# Fitting a nanobody to the helical face of a MoaD/ThiS family protein

The site on this MoaD/ThiS family protein from Nitrospirota posed a problem of mixed chemistry. Its helices displayed leucine, methionine and proline beside acids, glutamines and histidines. A binder had to cover the greasy parts without stripping water from polar groups that it could not supply with new partners.

Target sequence: MVKILIFGLALREAVEDPEVEITLENATTIRQLLEDFPHHFQGLMPFLHANELMLTINQKISTLDAPVKNGDTLKITHQGGDHHADGAMWQNP

Starting nanobody (VHH): QVQLVESGGGMVQPGGSLRLSCAASGFPIGYYLMSWVRRAPGKGPEWVSTIKFLSDRASYADSVKGRFTISRDNAKNTLYLQMNSLKPEDTALYYCARIDFRGGLPYYSHWGQGTQVTVSS

The two are predicted to dock like this:
Amino acid sequence: MVKILIFGLALREAVEDPEVEITLENATTIRQLLEDFPHHFQGLMPFLHANELMLTINQKISTLDAPVKNGDTLKITHQGGDHHADGAMWQNP
Amino acid sequence: QVQLVESGGGMVQPGGSLRLSCAASGFPIGYYLMSWVRRAPGKGPEWVSTIKFLSDRASYADSVKGRFTISRDNAKNTLYLQMNSLKPEDTALYYCARIDFRGGLPYYSHWGQGTQVTVSS
């Protein structure tokens, strides 16, 4: 099975379950995984469009085209270069 | 601000073709499951086709497989339905719809007013 962990307050509010386990029939990509389980992941698409997601497979920074197989851990974090500078400013736009 | 506007319907003879368009605004169309749904006179809604949001993968109702093709143009934020080999049974009001999820269950969150397709000799 693949373990999917979603971090960040905004992302966790956009999904119903921030910890998802999915058993794959075959190896796939992050792109295909996200669109094959839209009830889990479609809520993240506004953040993907805004380039606010960081994706890692087994702690390695990855892209949508990265392979995913059973036994992998996918982390999805709320990421932007500017979001690291000041949490207070980020929270008060 | 989310808006869907269908166009391209009309009257056509059996065996003819039409291409429906759905102009979307207020959201990027390529990031959502999008469907065509039709409603024949006096009947409830019937699912026609769905396209995935990150790829061009699509699914079709058995009644339209091989005759209809769903597609999208993300640069124009527009969804299409190419309808070939039209039959009188395809006569309906055609809607394009965005699919959202609540409690893990899909529902049509937005759709337009529809575009009428009439197949008659």

Every structure and every judgment of binding here came from computation, not experiment. Residues are numbered sequentially along each chain, with no antibody numbering scheme.

In the starting model, the nanobody's first binding loop, CDR1, lay along target Pro38 to His49. CDR2 gathered around target Glu35 and the hydrophobic residues nearby, and CDR3 reached target His39, Gln42 and Glu16. A script chose each round's mutations and applied them to the working design, the best sequence up to that point.

## The helical face and the Glu16 loop

Round 1 combined Y31F, L54V and F101N. Binder Tyr31 had rested on target Met45, Leu48 and His49, and Phe101 on target Pro38, His39 and Gln42. Binder Leu54 had nestled against target Arg31, Leu34, Met45 and Leu48, its backbone hydrogen-bonded to Glu35. The combination was likely a large setback and was dropped. No reliable binding arrangement emerged. Shrinking two hydrophobic side chains may have cost packing, but no single mutation could be blamed.

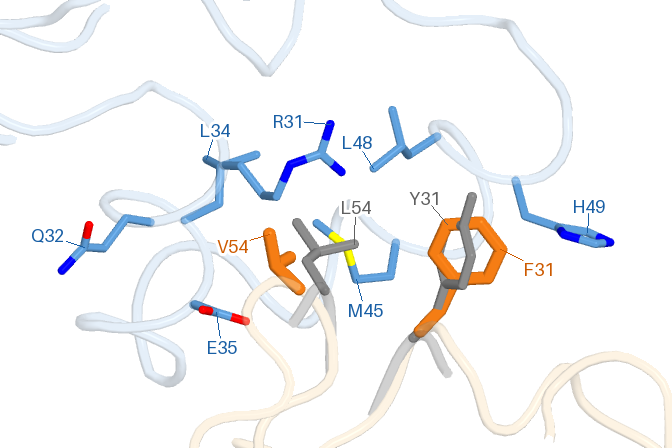
L54V and Y31F overlaid on the earlier pose near target Leu34, Met45, Leu48 and His49, with old side chains gray, new ones orange and target residues blue. Throughout, dashed lines are the polar contacts of just the one model drawn; the discussion ignores those that don't recur across predictions.

Round 2 tried G103Y, at a binder glycine whose backbone had hydrogen-bonded to Glu16 in a target loop. Against the target, it made for an essentially unchanged binder in the prediction, so glycine stayed. Tyrosine kept the same bond, probably because a main-chain interaction can survive a new side chain when there is room for it.

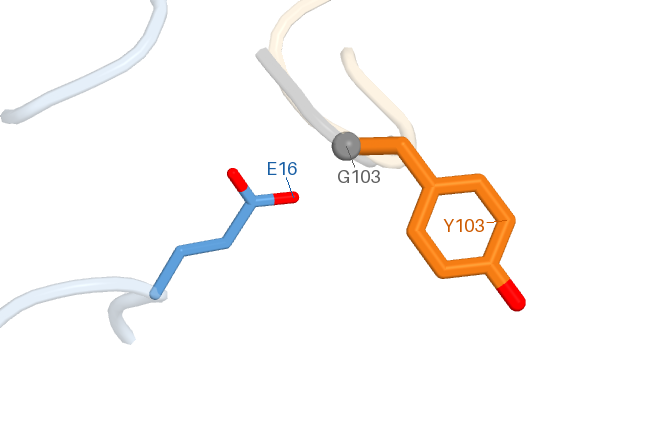
G103Y beside target Glu16.

Round 3 paired S55N with F101W. Binder Ser55 had hydrogen-bonded to target Glu35 through both backbone and side chain, while Phe101 had covered target Pro38, His39 and Gln42. The pair was predicted to fall far short of the working design and was set aside. The variant could not be placed with confidence. Both replacements were larger, so crowding at either site was a possible cause.

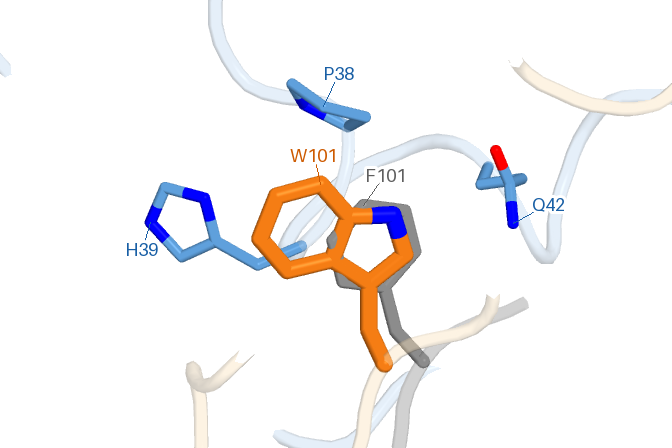
F101W with target Pro38, His39 and Gln42.

Round 4 introduced Y31E, replacing the ring that had lain against target Met45, Leu48 and His49. The mutation made predicted binding stronger and entered the working design. Binder Glu31 touched target Met45, Pro46 and His49 and hydrogen-bonded to the histidine, while the backbone of binder Leu54 gained a bond to target Arg31. Glutamate plausibly suited this spot because its methylene groups can pack while its carboxylate accepts a hydrogen bond.

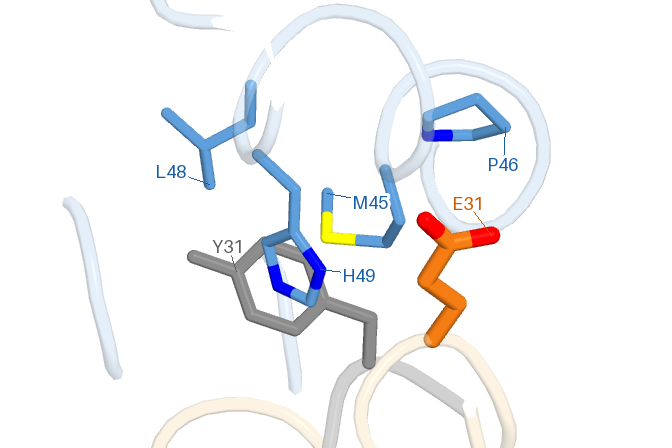
Y31E among target Met45, Pro46, Leu48 and His49.

## The patch around Leu34, Pro38 and Met45

Round 5 tested L54R. Binder Leu54 had contacted target Arg31, Leu34, Glu35, Met45 and Leu48, with backbone bonds to Arg31 and Glu35. This was likely a severe setback, and leucine was retained. The model offered no trustworthy pose, but a long, charged side chain would be expected to fit poorly among leucines and methionine, especially beside a target arginine.

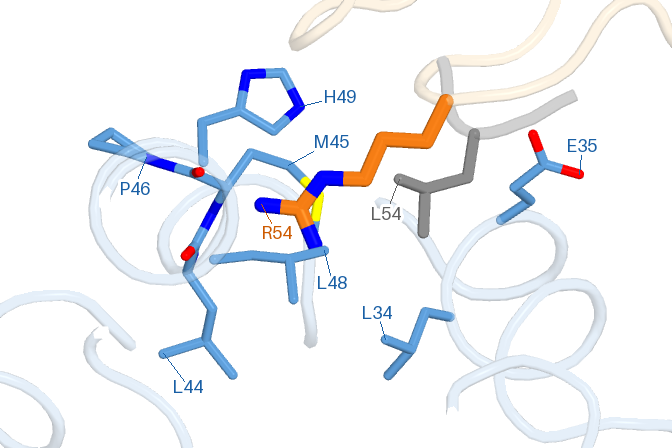
L54R overlaid on the earlier pose near target Leu34, Glu35, Met45 and Leu48.

Round 6 brought together L54I, S55R and G103N. Binder Leu54 had occupied that same hydrophobic patch, Ser55 had bonded to target Glu35, and Gly103 to target Glu16. The set made for a much worse predicted binder and was discarded. Its placement was uncertain. Isoleucine branches closer to the backbone than leucine, and arginine is far bulkier than serine, so either might have disturbed CDR2, although the three effects could not be separated.

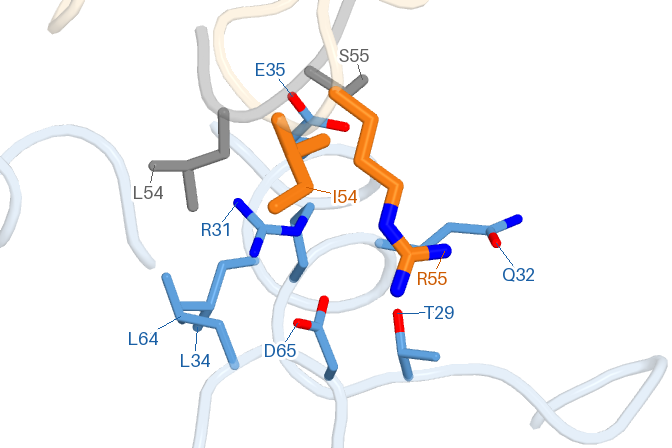
L54I and S55R overlaid on the earlier pose near target Arg31, Gln32, Leu34 and Glu35.

Round 7 made L33E, where the binder's leucine had leaned on target Pro38 and formed a backbone bond to Gln42. In the computed comparison, it badly underperformed the working design and was not kept. The glutamate only grazed target Glu35, Pro38 and Gln42. The binder also lost the bond from its Glu31 to target His49, a salt bridge from its Lys52 to target Asp36, and the packing of its Phe53 on target Leu34. A carboxylate was probably a poor partner for proline's nonpolar ring, particularly with target acids nearby.

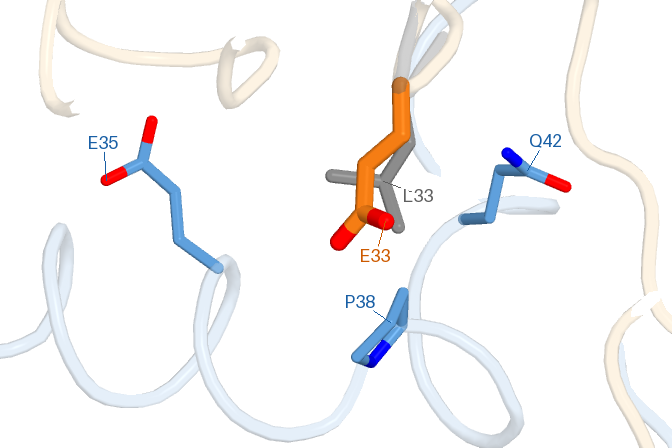
L33E with target Glu35, Pro38 and Gln42.

Round 8 examined F53L. Binder Phe53 had spanned target Leu34, Glu35, Pro38, Gln42 and Met45, with a backbone bond to Glu35. The mutation made modelled binding far weaker, so phenylalanine remained. No dependable complex was found. Leucine is hydrophobic too, which suggested that the ring's breadth and flat shape mattered.

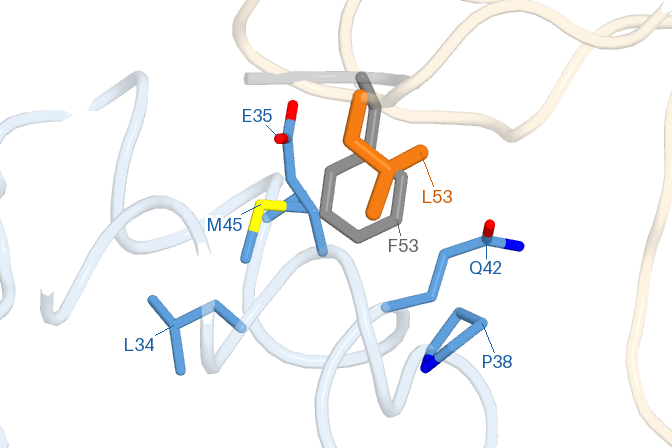
F53L overlaid on the earlier pose among target Leu34, Glu35, Pro38, Gln42 and Met45.

Round 9 replaced the same broadly contacting ring through F53I. This too was likely a major setback and was rejected. Isoleucine reached only target Gln42 and Met45, and the nanobody shifted. Binder Glu31 lost its bond to target His49, and binder Lys52 its bond to the backbone of target Glu35. Apparently neither smaller aliphatic side chain could bridge this surface as phenylalanine had.

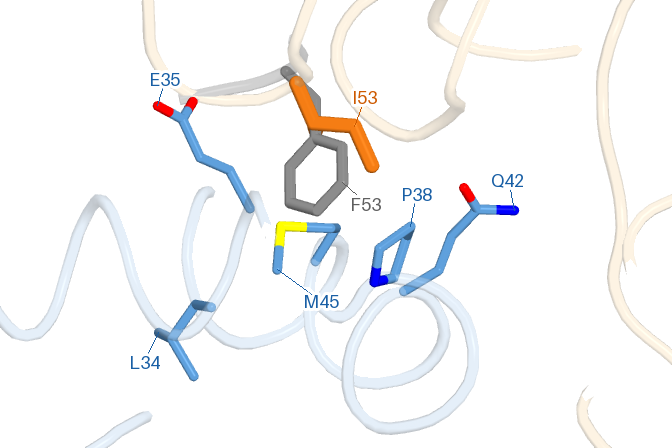
F53I with target Leu34, Glu35, Pro38, Gln42 and Met45.

Round 10 coupled E31R with F101T. Binder Glu31 had touched target Met45 and Pro46 and bonded to His49, while Phe101 had sat over target Pro38, His39 and Gln42. The pair made for a far poorer binder in the model and was left behind. No pose was secure enough to interpret, so the charge reversal, the lost ring or both could have been responsible.

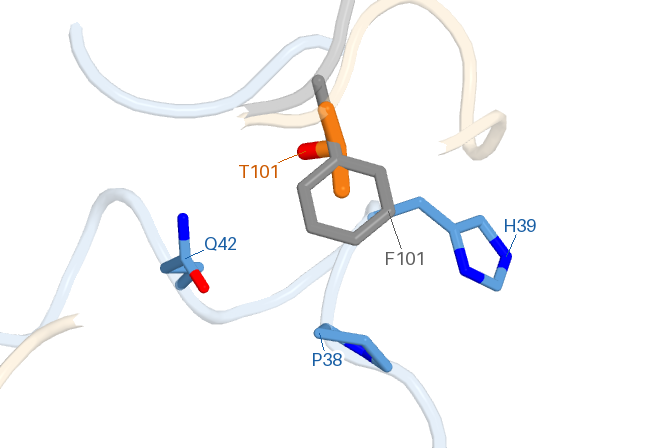
F101T overlaid on the earlier pose near target Pro38, His39 and Gln42.

## From the acidic residues to the histidines

Round 11 joined G30W and K52M. Binder Gly30 had scarcely reached target His49. Binder Lys52 had lain against target Glu35, bonded to its backbone and formed a salt bridge with Asp36. The pair was predicted to outperform the working design, and both mutations were carried forward.

Binder Trp30 now packed against target His49 and bonded to it through the backbone, while binder Glu31 lost contact with that histidine. Binder Met52 kept only the packing on target Glu35. The tryptophan's added surface may have outweighed the lost polar contacts, since exposed salt bridges often contribute little, but neither mutation was tested alone.

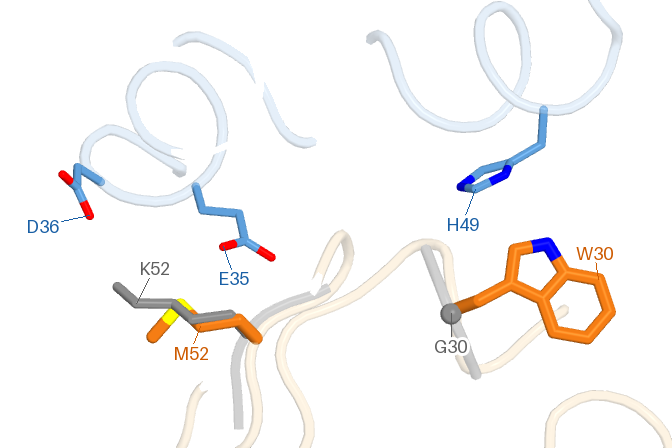
K52M and G30W with target Glu35, Asp36 and His49.

Round 12 applied E31R, S55I and R57K. Binder Glu31 had touched target Met45 and Pro46, and Ser55 had bonded to target Glu35. Binder Arg57 had rested on target Gln32 and formed salt bridges with Glu35 and Asp36. The mutations made predicted binding much weaker and were not adopted. The variant had no convincing pose. Losing the serine hydroxyl and the arginine's broad guanidinium group may have loosened the hold on the acids, though E31R could also have contributed.

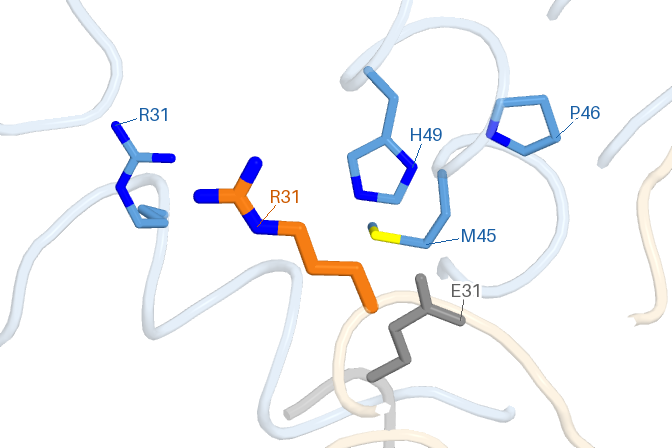
Binder mutation E31R with target Arg31, Met45, Pro46 and His49.

Round 13 comprised L33Y, M52R and G103R. Binder Leu33 had contacted target Pro38 and Gln42, Met52 had lain on target Glu35, and Gly103 had bonded to target Glu16. The trio was likely a large step backward, and the working design stood. The resulting geometry was unreliable. Every replacement added bulk, making crowding plausible but unproven.

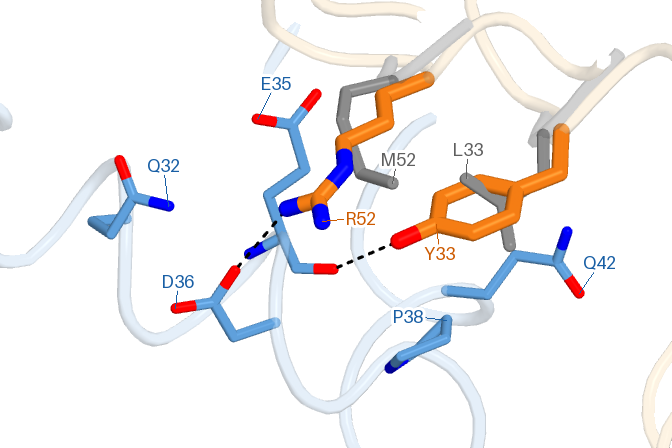
L33Y and M52R near target Glu35, Asp36, Pro38 and Gln42.

Round 14 tried G104L, at the other binder glycine with a backbone bond to target Glu16. It made for a binder of about the same predicted strength, and glycine was kept. Leucine gave up that bond and packed against target His39 instead, perhaps a roughly even trade.

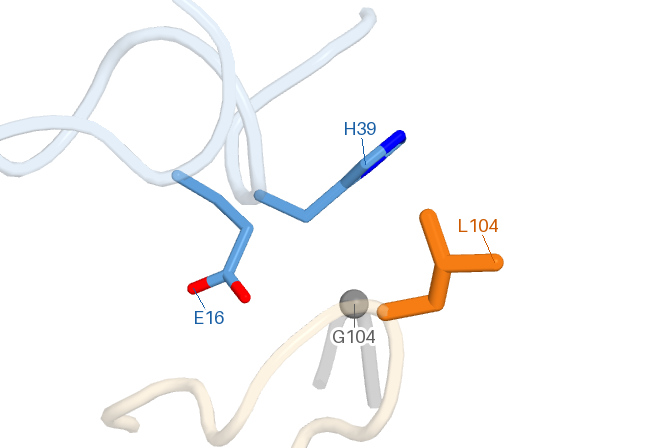
G104L with target Glu16 and His39.

Round 15 combined L33A and R102K. Binder Leu33 had covered target Pro38 and bonded through its backbone to Gln42, whereas Arg102 had only brushed target Glu16. The pair was computed to trail the working design by a wide margin and was dropped. Alanine kept the backbone bond but lost the proline contact, and lysine remained as peripheral as arginine. Binder Leu54 also lost its bond to target Arg31. The missing proline packing, shared with L33E, seemed the likeliest explanation, although L33A was not isolated.

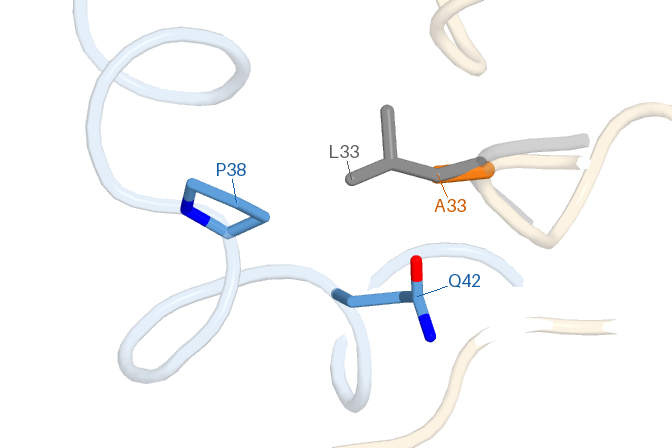
L33A with target Pro38 and Gln42.

## The Met45, Pro46 and His49 edge

Round 16 introduced E31Y, D56T and L105K. Binder Glu31 had been touching target Met45 and Pro46, while binder Asp56 and Leu105 had no consistent target contact. Together the mutations made predicted binding stronger, and all three joined the working design.

The restored tyrosine packed against target Met45, Pro46 and His49, although binder Trp30 lost its backbone bond to that histidine. Binder Thr56 and Lys105 made no steady contacts, so any contribution from them went unexplained. This result need not have contradicted round 4: glutamate had already lost its histidine bond in round 11, and the preferred residue may have depended on its neighbours.

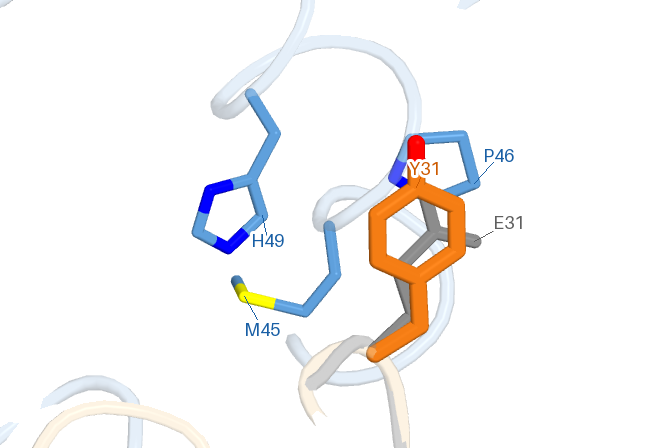
E31Y with target Met45, Pro46 and His49.

Round 17 tested W30I, Y31F and S55T. Binder Trp30 had leaned on target His49, Tyr31 on target Met45, Pro46 and His49, and Ser55 had bonded to target Glu35. The set was likely a setback and was not retained. Isoleucine still touched the histidine and added a backbone bond, and phenylalanine kept tyrosine's partners. Threonine preserved serine's bonds while packing against target Arg31 and Glu35, but binder Leu54 lost its backbone bond to that arginine. With so much preserved, the contacts did not clearly explain the decline.

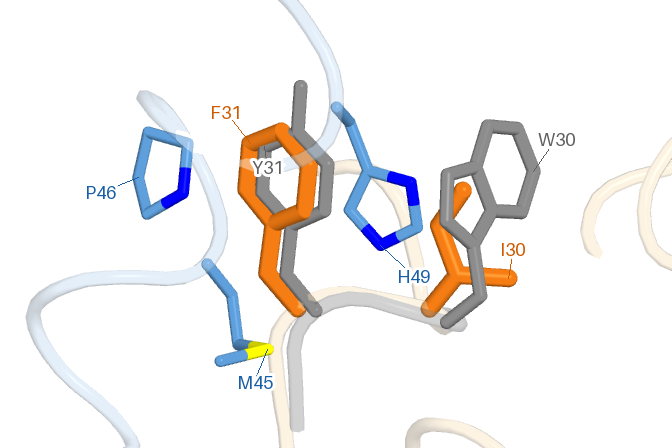
Y31F and W30I with target Met45, Pro46 and His49.

## The whole interface

The best design came from round 16 and was predicted to be far better than the start, with a confidently modelled interface. It carried G30W, K52M, D56T and L105K, position 31 having returned to tyrosine.

Final sequence: QVQLVESGGGMVQPGGSLRLSCAASGFPIWYYLMSWVRRAPGKGPEWVSTIMFLSTRASYADSVKGRFTISRDNAKNTLYLQMNSLKPEDTALYYCARIDFRGGKPYYSHWGQGTQVTVSS

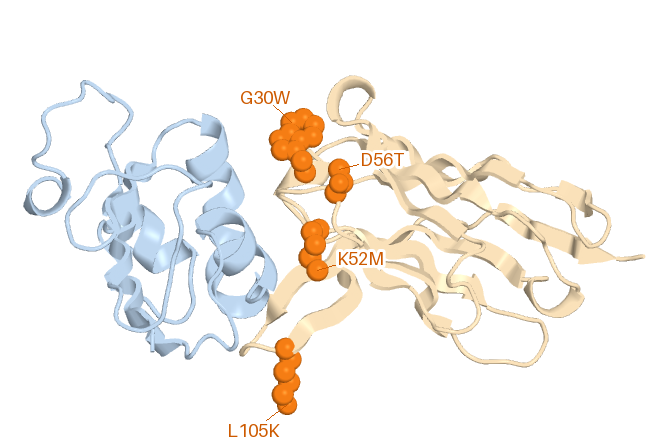
The final complex, with the target pale blue, the binder pale orange and side chains that differ from the start as orange spheres.

The predictions favored a closely fitted hydrophobic centre on the binder: aromatic Phe53 spanning target Leu34 to Met45, Leu54 against target Leu34, Met45 and Leu48, and Leu33 over target Pro38. They also favored keeping the binder's small, hydrogen-bonding Ser55 and positive Arg57 beside the target's acids, and Phe101 over target Pro38, His39 and Gln42, though these three were changed only in combinations.

The edges allowed more choice. The predictions favored binder Trp30 on target His49 together with Met52 on target Glu35, and either tyrosine or glutamate at binder position 31, depending on context. Binder positions 103 and 104 each accepted a larger residue without clear gain. What the predictions argued against most directly was an acid at binder position 33, arginine at 54, or a smaller aliphatic side chain in place of the ring at 53.